The target is an SRPBCC family protein from Actinomycetes.

Target sequence: MQAEVRLSVDVAADPDTVWERAVDWTGQREWIPLTHVLNVDGEPLEVGTRVVARTGIGPLGFDDTMTVTSVVSPESGPRSVEVLHTGRVVRGVGEMRVEAHGGGARFWWWERVDVPGGPAAPAVWLVAGPAVRVLFGHALRRFARWVEANAESPAPRR

Starting minibinder: GTAFFILRGFRVILIIQNGGKEVIVHIAMDDPERIEELERKLLELQAREIGVHFKLHENRITVYVYPDSPDPVKTGEKVLEVVRSV

In silico complex, binder last:
């Protein structure tokens, strides 16, 4: 069984800035909880680039290995990057998209990954799914805050 | 490595990584009828081969062969045989 999670967040920054942050693989530690990128082998937006991230605390963690499999990055208009998760724990397709929205940008994060449990997987997802969506939503809000904090000369803080 | 070629009008990019354990076949075709037929045949292949997955997006299909396939390179060759049959 595969589960799908598709969420978005609005970011108060221009789409080019949001896109640059989305494909900054090493920057994932700033917005994905308990996660840091161990290696990027290739250019960020090149098909075939490998990204290895680790999620967890010390020995209580797992590696998330990814290969960039599709890139759509025109000078103007919507942009996207697709990865294939090839690890033991996370397997499936992930995609990030950025589009202009409301004077800023909208960042989409989509995952279609295997659910463990064989015949019990639908029941596992019924229990775990809501929690996973909350965590993804939290990560997306962290992404928006991180990007907005690093945007050019923000308005006065007070 | 990465190879580009054209196969019966399909524009194909073949990516083989991780010592032959990971195979990706990126296929583009502007004719919607041919891309739909390819999709149907890839569903059949996915049902009979371990580790095959694919995604259709606009005029392209990306086929992934996971490392748990017993022979990812040979499975990739089967993907190319399916492309030739369309």
């Amino acid at each position: 069984m595969q589960a799908e999670v598709r969420l978005s967040v609005d970011v108060a920054a221009d789409p080019d800035t949001v896109w640059e942050r989305a494909v900054d693989w090493t920057g994932q530690r700033e917005w994905i909880p308990l996660t840091h990128v161990l290696n990027v082998d290739g250019e960020p937006l090149e098909v075939g680039t490998r990204v290895v991230a680790r999620t967890g605390i010390g020995p209580l963690g797992f590696d998330d290995t990814m290969t960039v499999t599709s890139v759509v990055s025109p000078e103007s208009g919507p942009r996207s990057v697709e990865v294939l998760h090839t690890g033991r724990v996370v397997r499936g397709v992930g995609e990030m998209r950025v589009e202009a929205h409301g004077g800023g940008a909208r960042f989409w994060w989509w995952e279609r990954v295997d659910v463990p449990g064989g015949p019990a997987a639908p029941a596992v997802w019924l229990v775990a799914g809501p929690a996973v969506r909350v965590l993804f939503g939290h990560a997306l809000r962290r992404f928006a805050r991180w990007v907005e904090a690093n945007a050019e000369s923000p308005a006065p803080r007070r | 490595g990465t190879a580009f070629f054209i196969l019966r009008g399909f524009r194909v990019i073949l990516i083989i990584q991780n010592g032959g354990k990971e195979v990706i076949v990126h296929i583009a075709m502007d004719d919607p009828e041919r891309i739909e037929e390819l999709e149907r045949k890839l569903l059949e292949l996915q049902a009979r081969e371990i580790g095959v997955h694919f995604k259709l997006h606009e005029n392209r299909i990306t086929v992934y062969v996971y490392p748990d396939s017993p022979d990812p390179v040979k499975t990739g060759e089967k993907v190319l045989e399916v492309v030739r049959s369309v």

All structures and binding outcomes described here were computed, and none was measured in an assay.

## Round 1: p.Lys55Arg and p.Tyr66Asp

In the starting binder, Lys55 on strand 4 rested against target Val93, while loop residue Tyr66 only grazed target His85 and Arg91. Computationally, the binder carrying p.Lys55Arg and p.Tyr66Asp bound far more favorably than the start, and it became the current lead.

Arg55 kept the Val93 contact, reached target Gln2 and formed a salt bridge with target Asp114, while Asp66 paired with target Arg91. Matching charges probably helped, though neither substitution was tested alone.

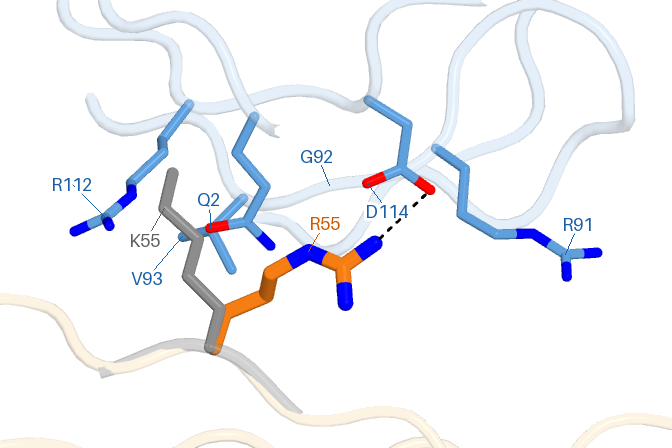
The p.Lys55Arg site, with the old binder overlaid on the new pose, the old side chain gray, the new one orange, and target residues including Gln2, Val93 and Asp114 blue. Throughout, dashed lines are the polar contacts of just the one model drawn; only those that persist from model to model count as bonds in the text.

## Round 2: p.Arg55Asp and p.Tyr64Gln

These substitutions replaced Arg55, the partner of target Asp114, and Tyr64 on strand 5, which lay against target Leu84 and Thr86. For predicted binding, the pair was severely detrimental and was dropped.

The variant could not be placed reliably on the target. Repulsion from Asp114 and loss of aromatic packing are plausible causes, but remain conjecture.

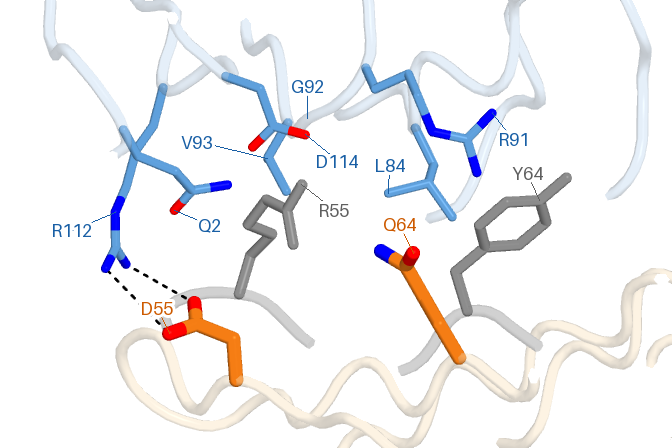
The p.Arg55Asp and p.Tyr64Gln sites, with target residues including Leu84, Val93 and Asp114.

## Round 3: p.Glu22Arg and p.His57Phe

Binder Glu22 on strand 3 formed a salt bridge with target Arg50, and His57 on strand 4 hydrogen-bonded to target Glu95 while touching Trp110. Given both substitutions, the model expected greatly diminished binding, so the current lead stood.

The binder shifted, with Arg22 bonding to the target backbone at Thr86 and Gly87 but sitting near the like charge of Arg91. Phe57 contacted target Trp110 and Arg112 but could not bond to Glu95. Either the repulsion or the lost polar pairings could have been responsible.

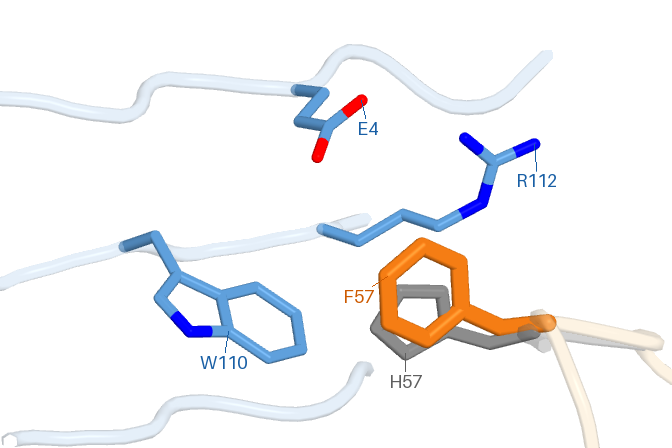
The p.His57Phe site, old binder overlaid on the new pose, with target Glu4, Trp110 and Arg112.

## Round 4: p.Tyr64Ser

Here the binder lost only the Tyr64 ring that covered target Leu84 and Thr86. Computationally, the variant bound much less favorably than the current lead and was set aside.

Ser64 made no lasting contact, and the binder moved, its Gln17 leaving target Thr67 for the backbone of Thr86. This suggested that bulk at position 64 helped hold the binder in register.

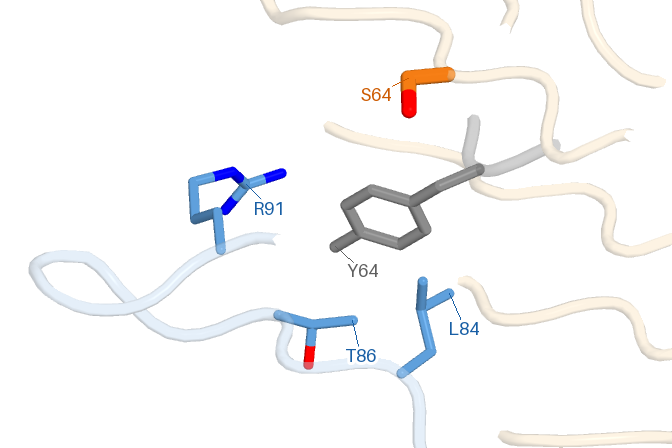
The p.Tyr64Ser site, with target Leu84, Thr86 and Arg91.

## Round 5: p.Phe4Leu

Phe4, on the binder's first strand, leaned on target Val47. As far as modelled binding went, p.Phe4Leu was neutral, and it was not kept.

Leu4 had no steady partner, and the salt bridge from binder Glu22 to target Arg50 also disappeared. Apparently neither interaction contributed much.

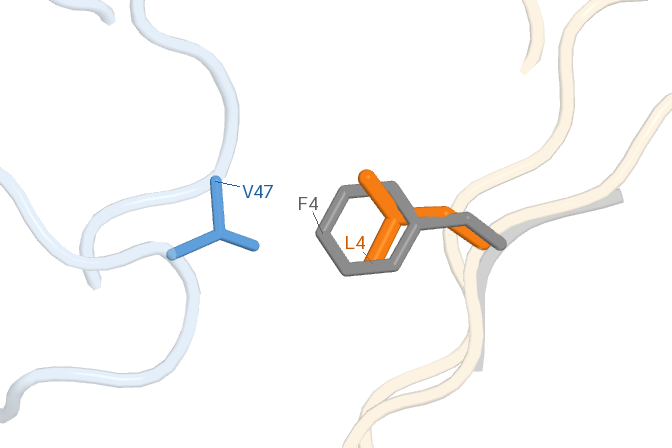
The p.Phe4Leu site, with target Val47.

## Round 6: p.Phe54Val

Binder Phe54 on strand 4 merely brushed target Gln2. Given p.Phe54Val, the model expected greatly improved binding, and this variant became the current lead.

Val54 itself made no steady target contact, while neighboring Arg55 exchanged its contact with target Gln2 for one with Gly92. These small changes do not explain so large a gain, although a β-branched residue may have suited the strand better.

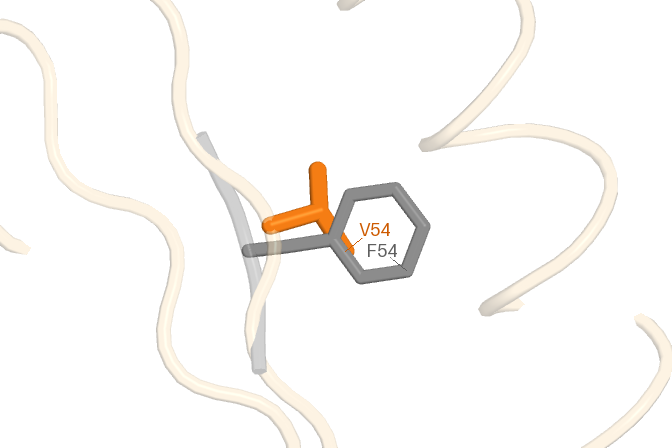
The p.Phe54Val site, with no target residue near enough to draw.

## Round 7: p.Asn18Asp and p.Asp66Ser

Both positions lay in binder loops, where Asn18 skimmed target Arg50 and Asp66 paired with target Arg91. For predicted binding, the two substitutions were strongly detrimental, and neither was retained.

Neither new side chain held on to the target. The binder slid, its Gln17 and Ile24 leaving target Thr67 as its Glu22 took over Arg91. Losing the Asp66 salt bridge seemed the likelier cause, but the effects were not separated.

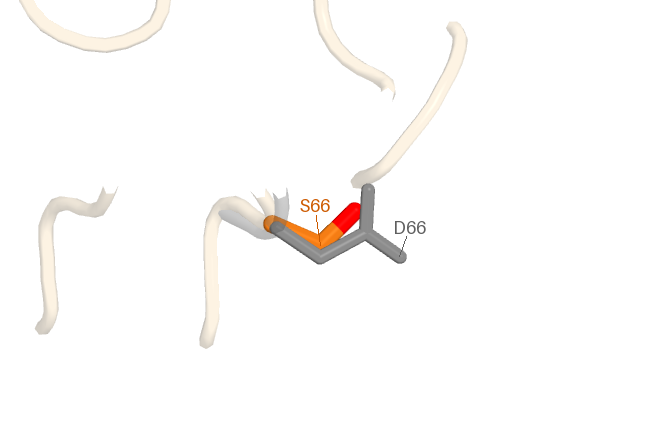
The p.Asp66Ser site, old binder overlaid on the new pose, with no target residue close enough to show.

## Round 8: p.Arg55Asn and p.Leu56Gln

Binder Arg55 lay over target Gly92 and Val93 and paired with Asp114, while Leu56 bonded through its backbone to target Arg112. Computationally, the doubly substituted binder bound far less favorably, leaving the current lead in place.

Gln56 preserved the backbone bond. Asn55 touched target Gln2 and hydrogen-bonded to Asp114, but no longer covered Gly92 or Val93, and the pose shifted. A short side chain probably filled this site poorly, though Gln56 may have contributed.

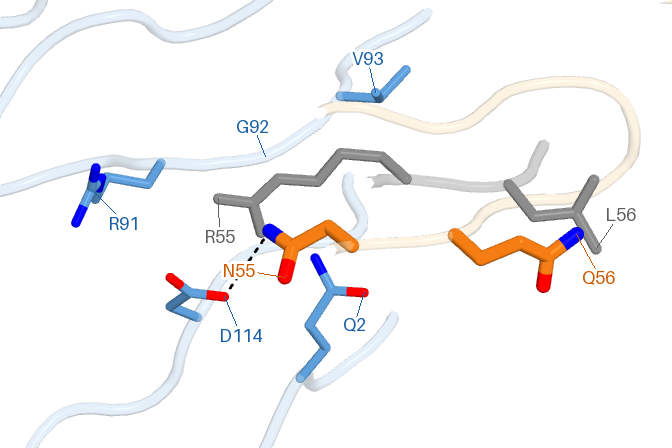
The p.Arg55Asn and p.Leu56Gln sites, with target Gln2, Arg91, Gly92, Val93 and Asp114.

## Round 9: p.Tyr64Ser

Binder Tyr64, still against target Leu84 and Thr86, was again replaced by serine, now with Val54 present. Given this substitution, the model expected sharply diminished binding, and tyrosine stayed.

Ser64 scarcely reached target Arg91, and the binder slipped much as in round 4, supporting an anchoring role for the larger side chain.

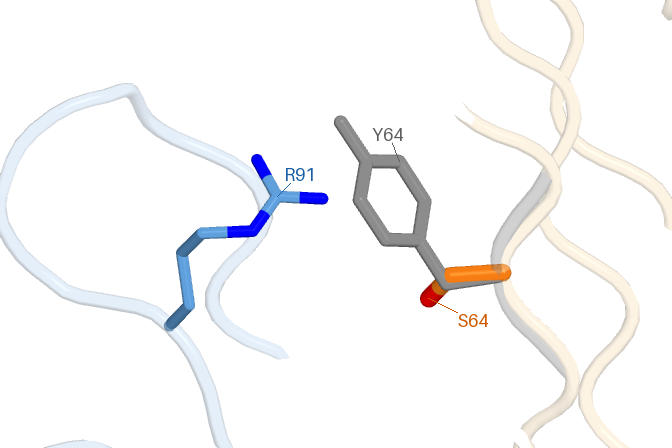
The p.Tyr64Ser site, old binder overlaid on the new pose, with target Arg91.

## Round 10: p.Glu22Pro and p.Asp66Gly

In the current lead, Glu22 only grazed target Arg50 and Thr86, whereas Asp66 held its salt bridge to target Arg91. As far as computed binding went, replacing both was highly detrimental, and the variant was discarded.

No dependable pose emerged. Proline may have distorted strand 3, and glycine removed the charge facing Arg91, but their shares could not be judged.

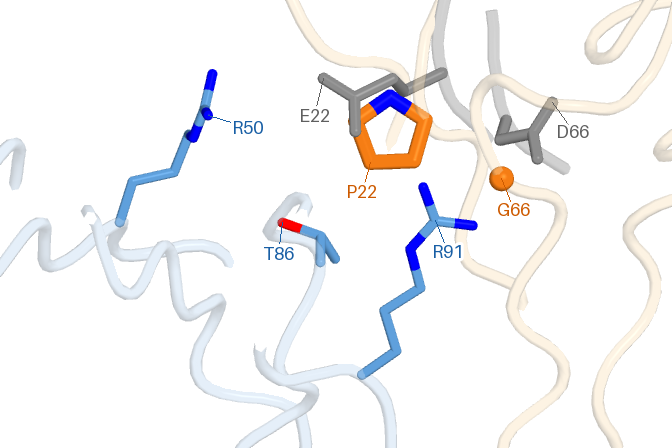
The p.Glu22Pro and p.Asp66Gly sites, with target Arg50, Thr86 and Arg91.

## Round 11: p.Gln17Tyr

Binder Gln17 on strand 2 lay along target Arg50 and hydrogen-bonded to Thr67. Computationally, the binder carrying p.Gln17Tyr bound less favorably than the current lead and was not pursued.

Tyr17 touched both residues and bonded to the backbone of target Gly48 instead. Elsewhere, binder Ile15 lost target Thr67, and binder Leu56 lost its backbone bond to target Arg112, so the ring may have been accommodated at other contacts' expense.

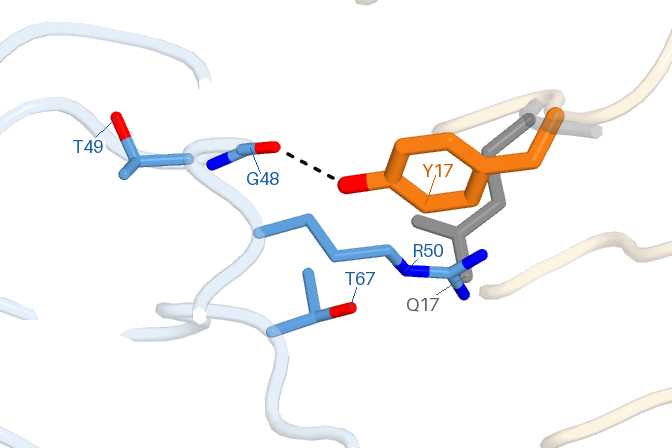
The p.Gln17Tyr site, with target Gly48, Thr49, Arg50 and Thr67.

## Round 12: p.Tyr64Leu

This substitution put an aliphatic side chain where binder Tyr64 met target Leu84 and Thr86. Given leucine, the model expected diminished binding, so the current lead was unchanged.

Leu64 kept both contacts, and binder Asp68 gained a salt bridge with target Arg88. The penalty was smaller than with serine, suggesting that hydrophobic bulk replaced part of what the ring provided.

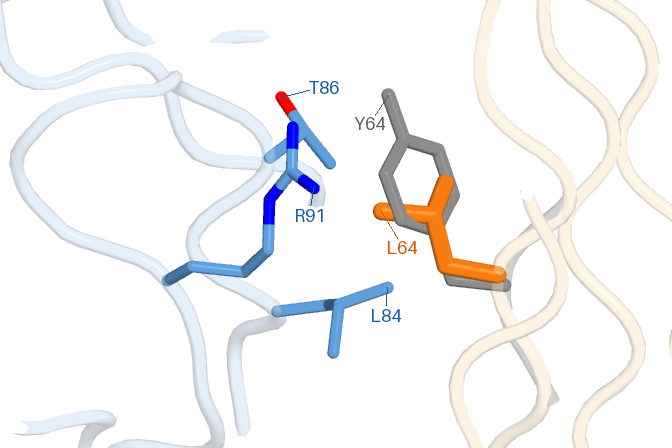
The p.Tyr64Leu site, with target Leu84, Thr86 and Arg91.

## Round 13: p.Arg55Trp

Binder Arg55 covered target Gly92 and Val93 and supplied the charge opposite Asp114. For predicted binding, p.Arg55Trp was beneficial, and the variant became the current lead.

Trp55 hydrogen-bonded to Asp114 and spread across target Gln2, Leu84, Arg91, Gly92, Val93 and Arg112. Binder Val54 gained a backbone bond to Gln2, and binder His53 settled against Arg91. Broad packing with a retained hydrogen-bond donor apparently outweighed the lost salt bridge.

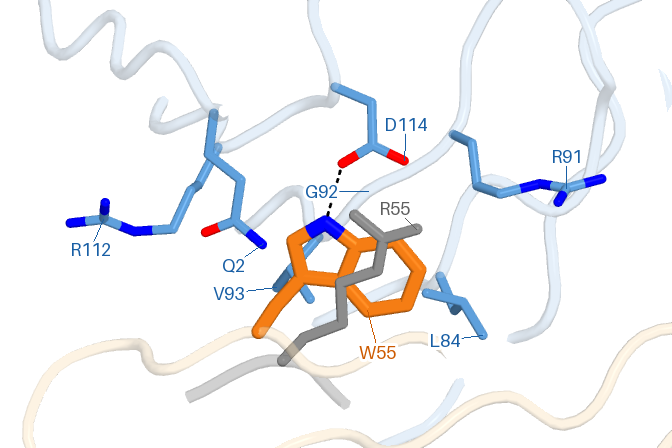
The p.Arg55Trp site, with target residues including Leu84, Val93, Arg112 and Asp114.

## Round 14: p.Leu56Glu

Binder Leu56 on strand 4 engaged target Arg112 through a backbone hydrogen bond. Given p.Leu56Glu, the model expected essentially unaltered binding, and leucine was retained.

Glu56 made the same bond and added no salt bridge, while binder His53 lost its packing against target Arg91. A main-chain interaction would explain why this exchange mattered little.

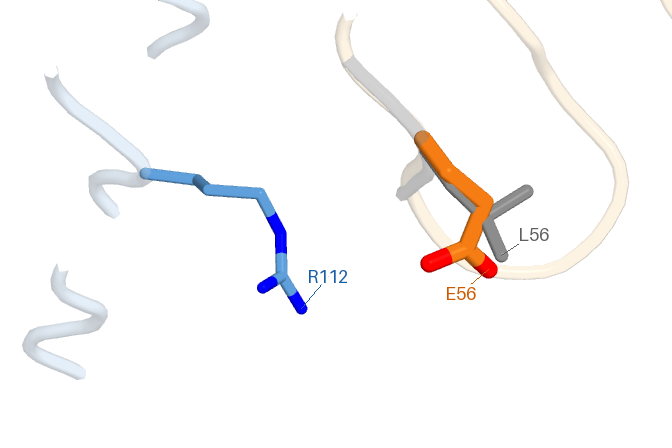
The p.Leu56Glu site, with target Arg112.

## Round 15: p.Ile13Gln and p.Glu22Tyr

Binder Ile13 on strand 2 lightly touched target Val47 and Thr69, as binder Glu22 did target Arg50 and Thr86. Computationally, the binder carrying both substitutions bound less favorably than the current lead and was not adopted.

Gln13 remained marginal, Tyr22 hydrogen-bonded to Arg50, and binder Gln17 gained a bond to the backbone of target Gly48, while binder His26 lost target Ser70. These mixed changes gave no clear explanation.

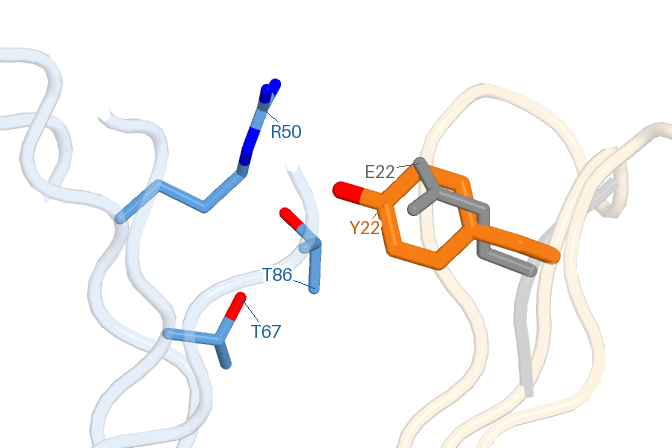
The p.Glu22Tyr site, with target Arg50, Thr67 and Thr86.

## The final design and what the target wants

The best-ranked variant came from round 13 and differed from the start by p.Phe54Val, p.Lys55Trp and p.Tyr66Asp. It was predicted to bind far better than the start, with a confidently modelled interface.

Final sequence: GTAFFILRGFRVILIIQNGGKEVIVHIAMDDPERIEELERKLLELQAREIGVHVWLHENRITVYVDPDSPDPVKTGEKVLEVVRSV

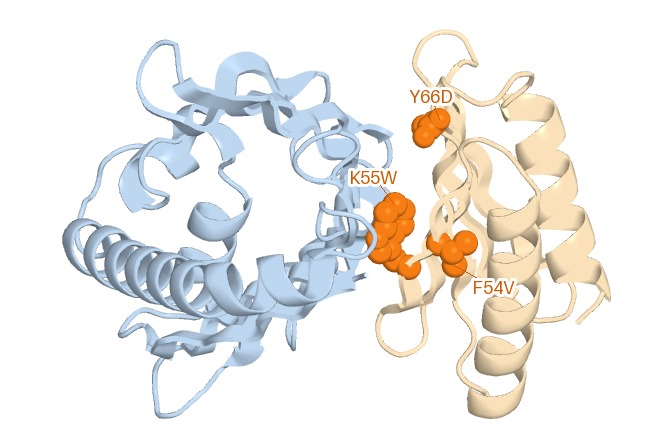
The final complex, with the target pale blue, the binder pale orange and side chains differing from the start as orange spheres.

The predictions favor a large hydrogen-bond donor at binder position 55, covering target Val93 and reaching Asp114, with tryptophan ahead of arginine. Over target Leu84 and Thr86, they favor tyrosine at binder position 64, with leucine worse and serine far worse. They also prefer valine to phenylalanine at 54, glutamine to tyrosine at 17, and probably an acid at 66 facing target Arg91, although that position never changed alone.

Around these, binder Ile15 and Ile24 supplied hydrophobic packing near target Thr67, while binder His26, His57, Arg60 and Thr62 made polar contacts with the acidic patch of target Glu82 and Glu95. None of these was tested individually. Binder positions 4 and 56 each tolerated a substitution.

The predictions argue against a small residue at binder position 64 and, from paired substitutions only, against short or acidic residues at 55, removing the charge at 66, and arginine, proline or tyrosine at 22. Every variant that shifted the pose, pulling binder Gln17 off target Thr67, was predicted to bind far worse.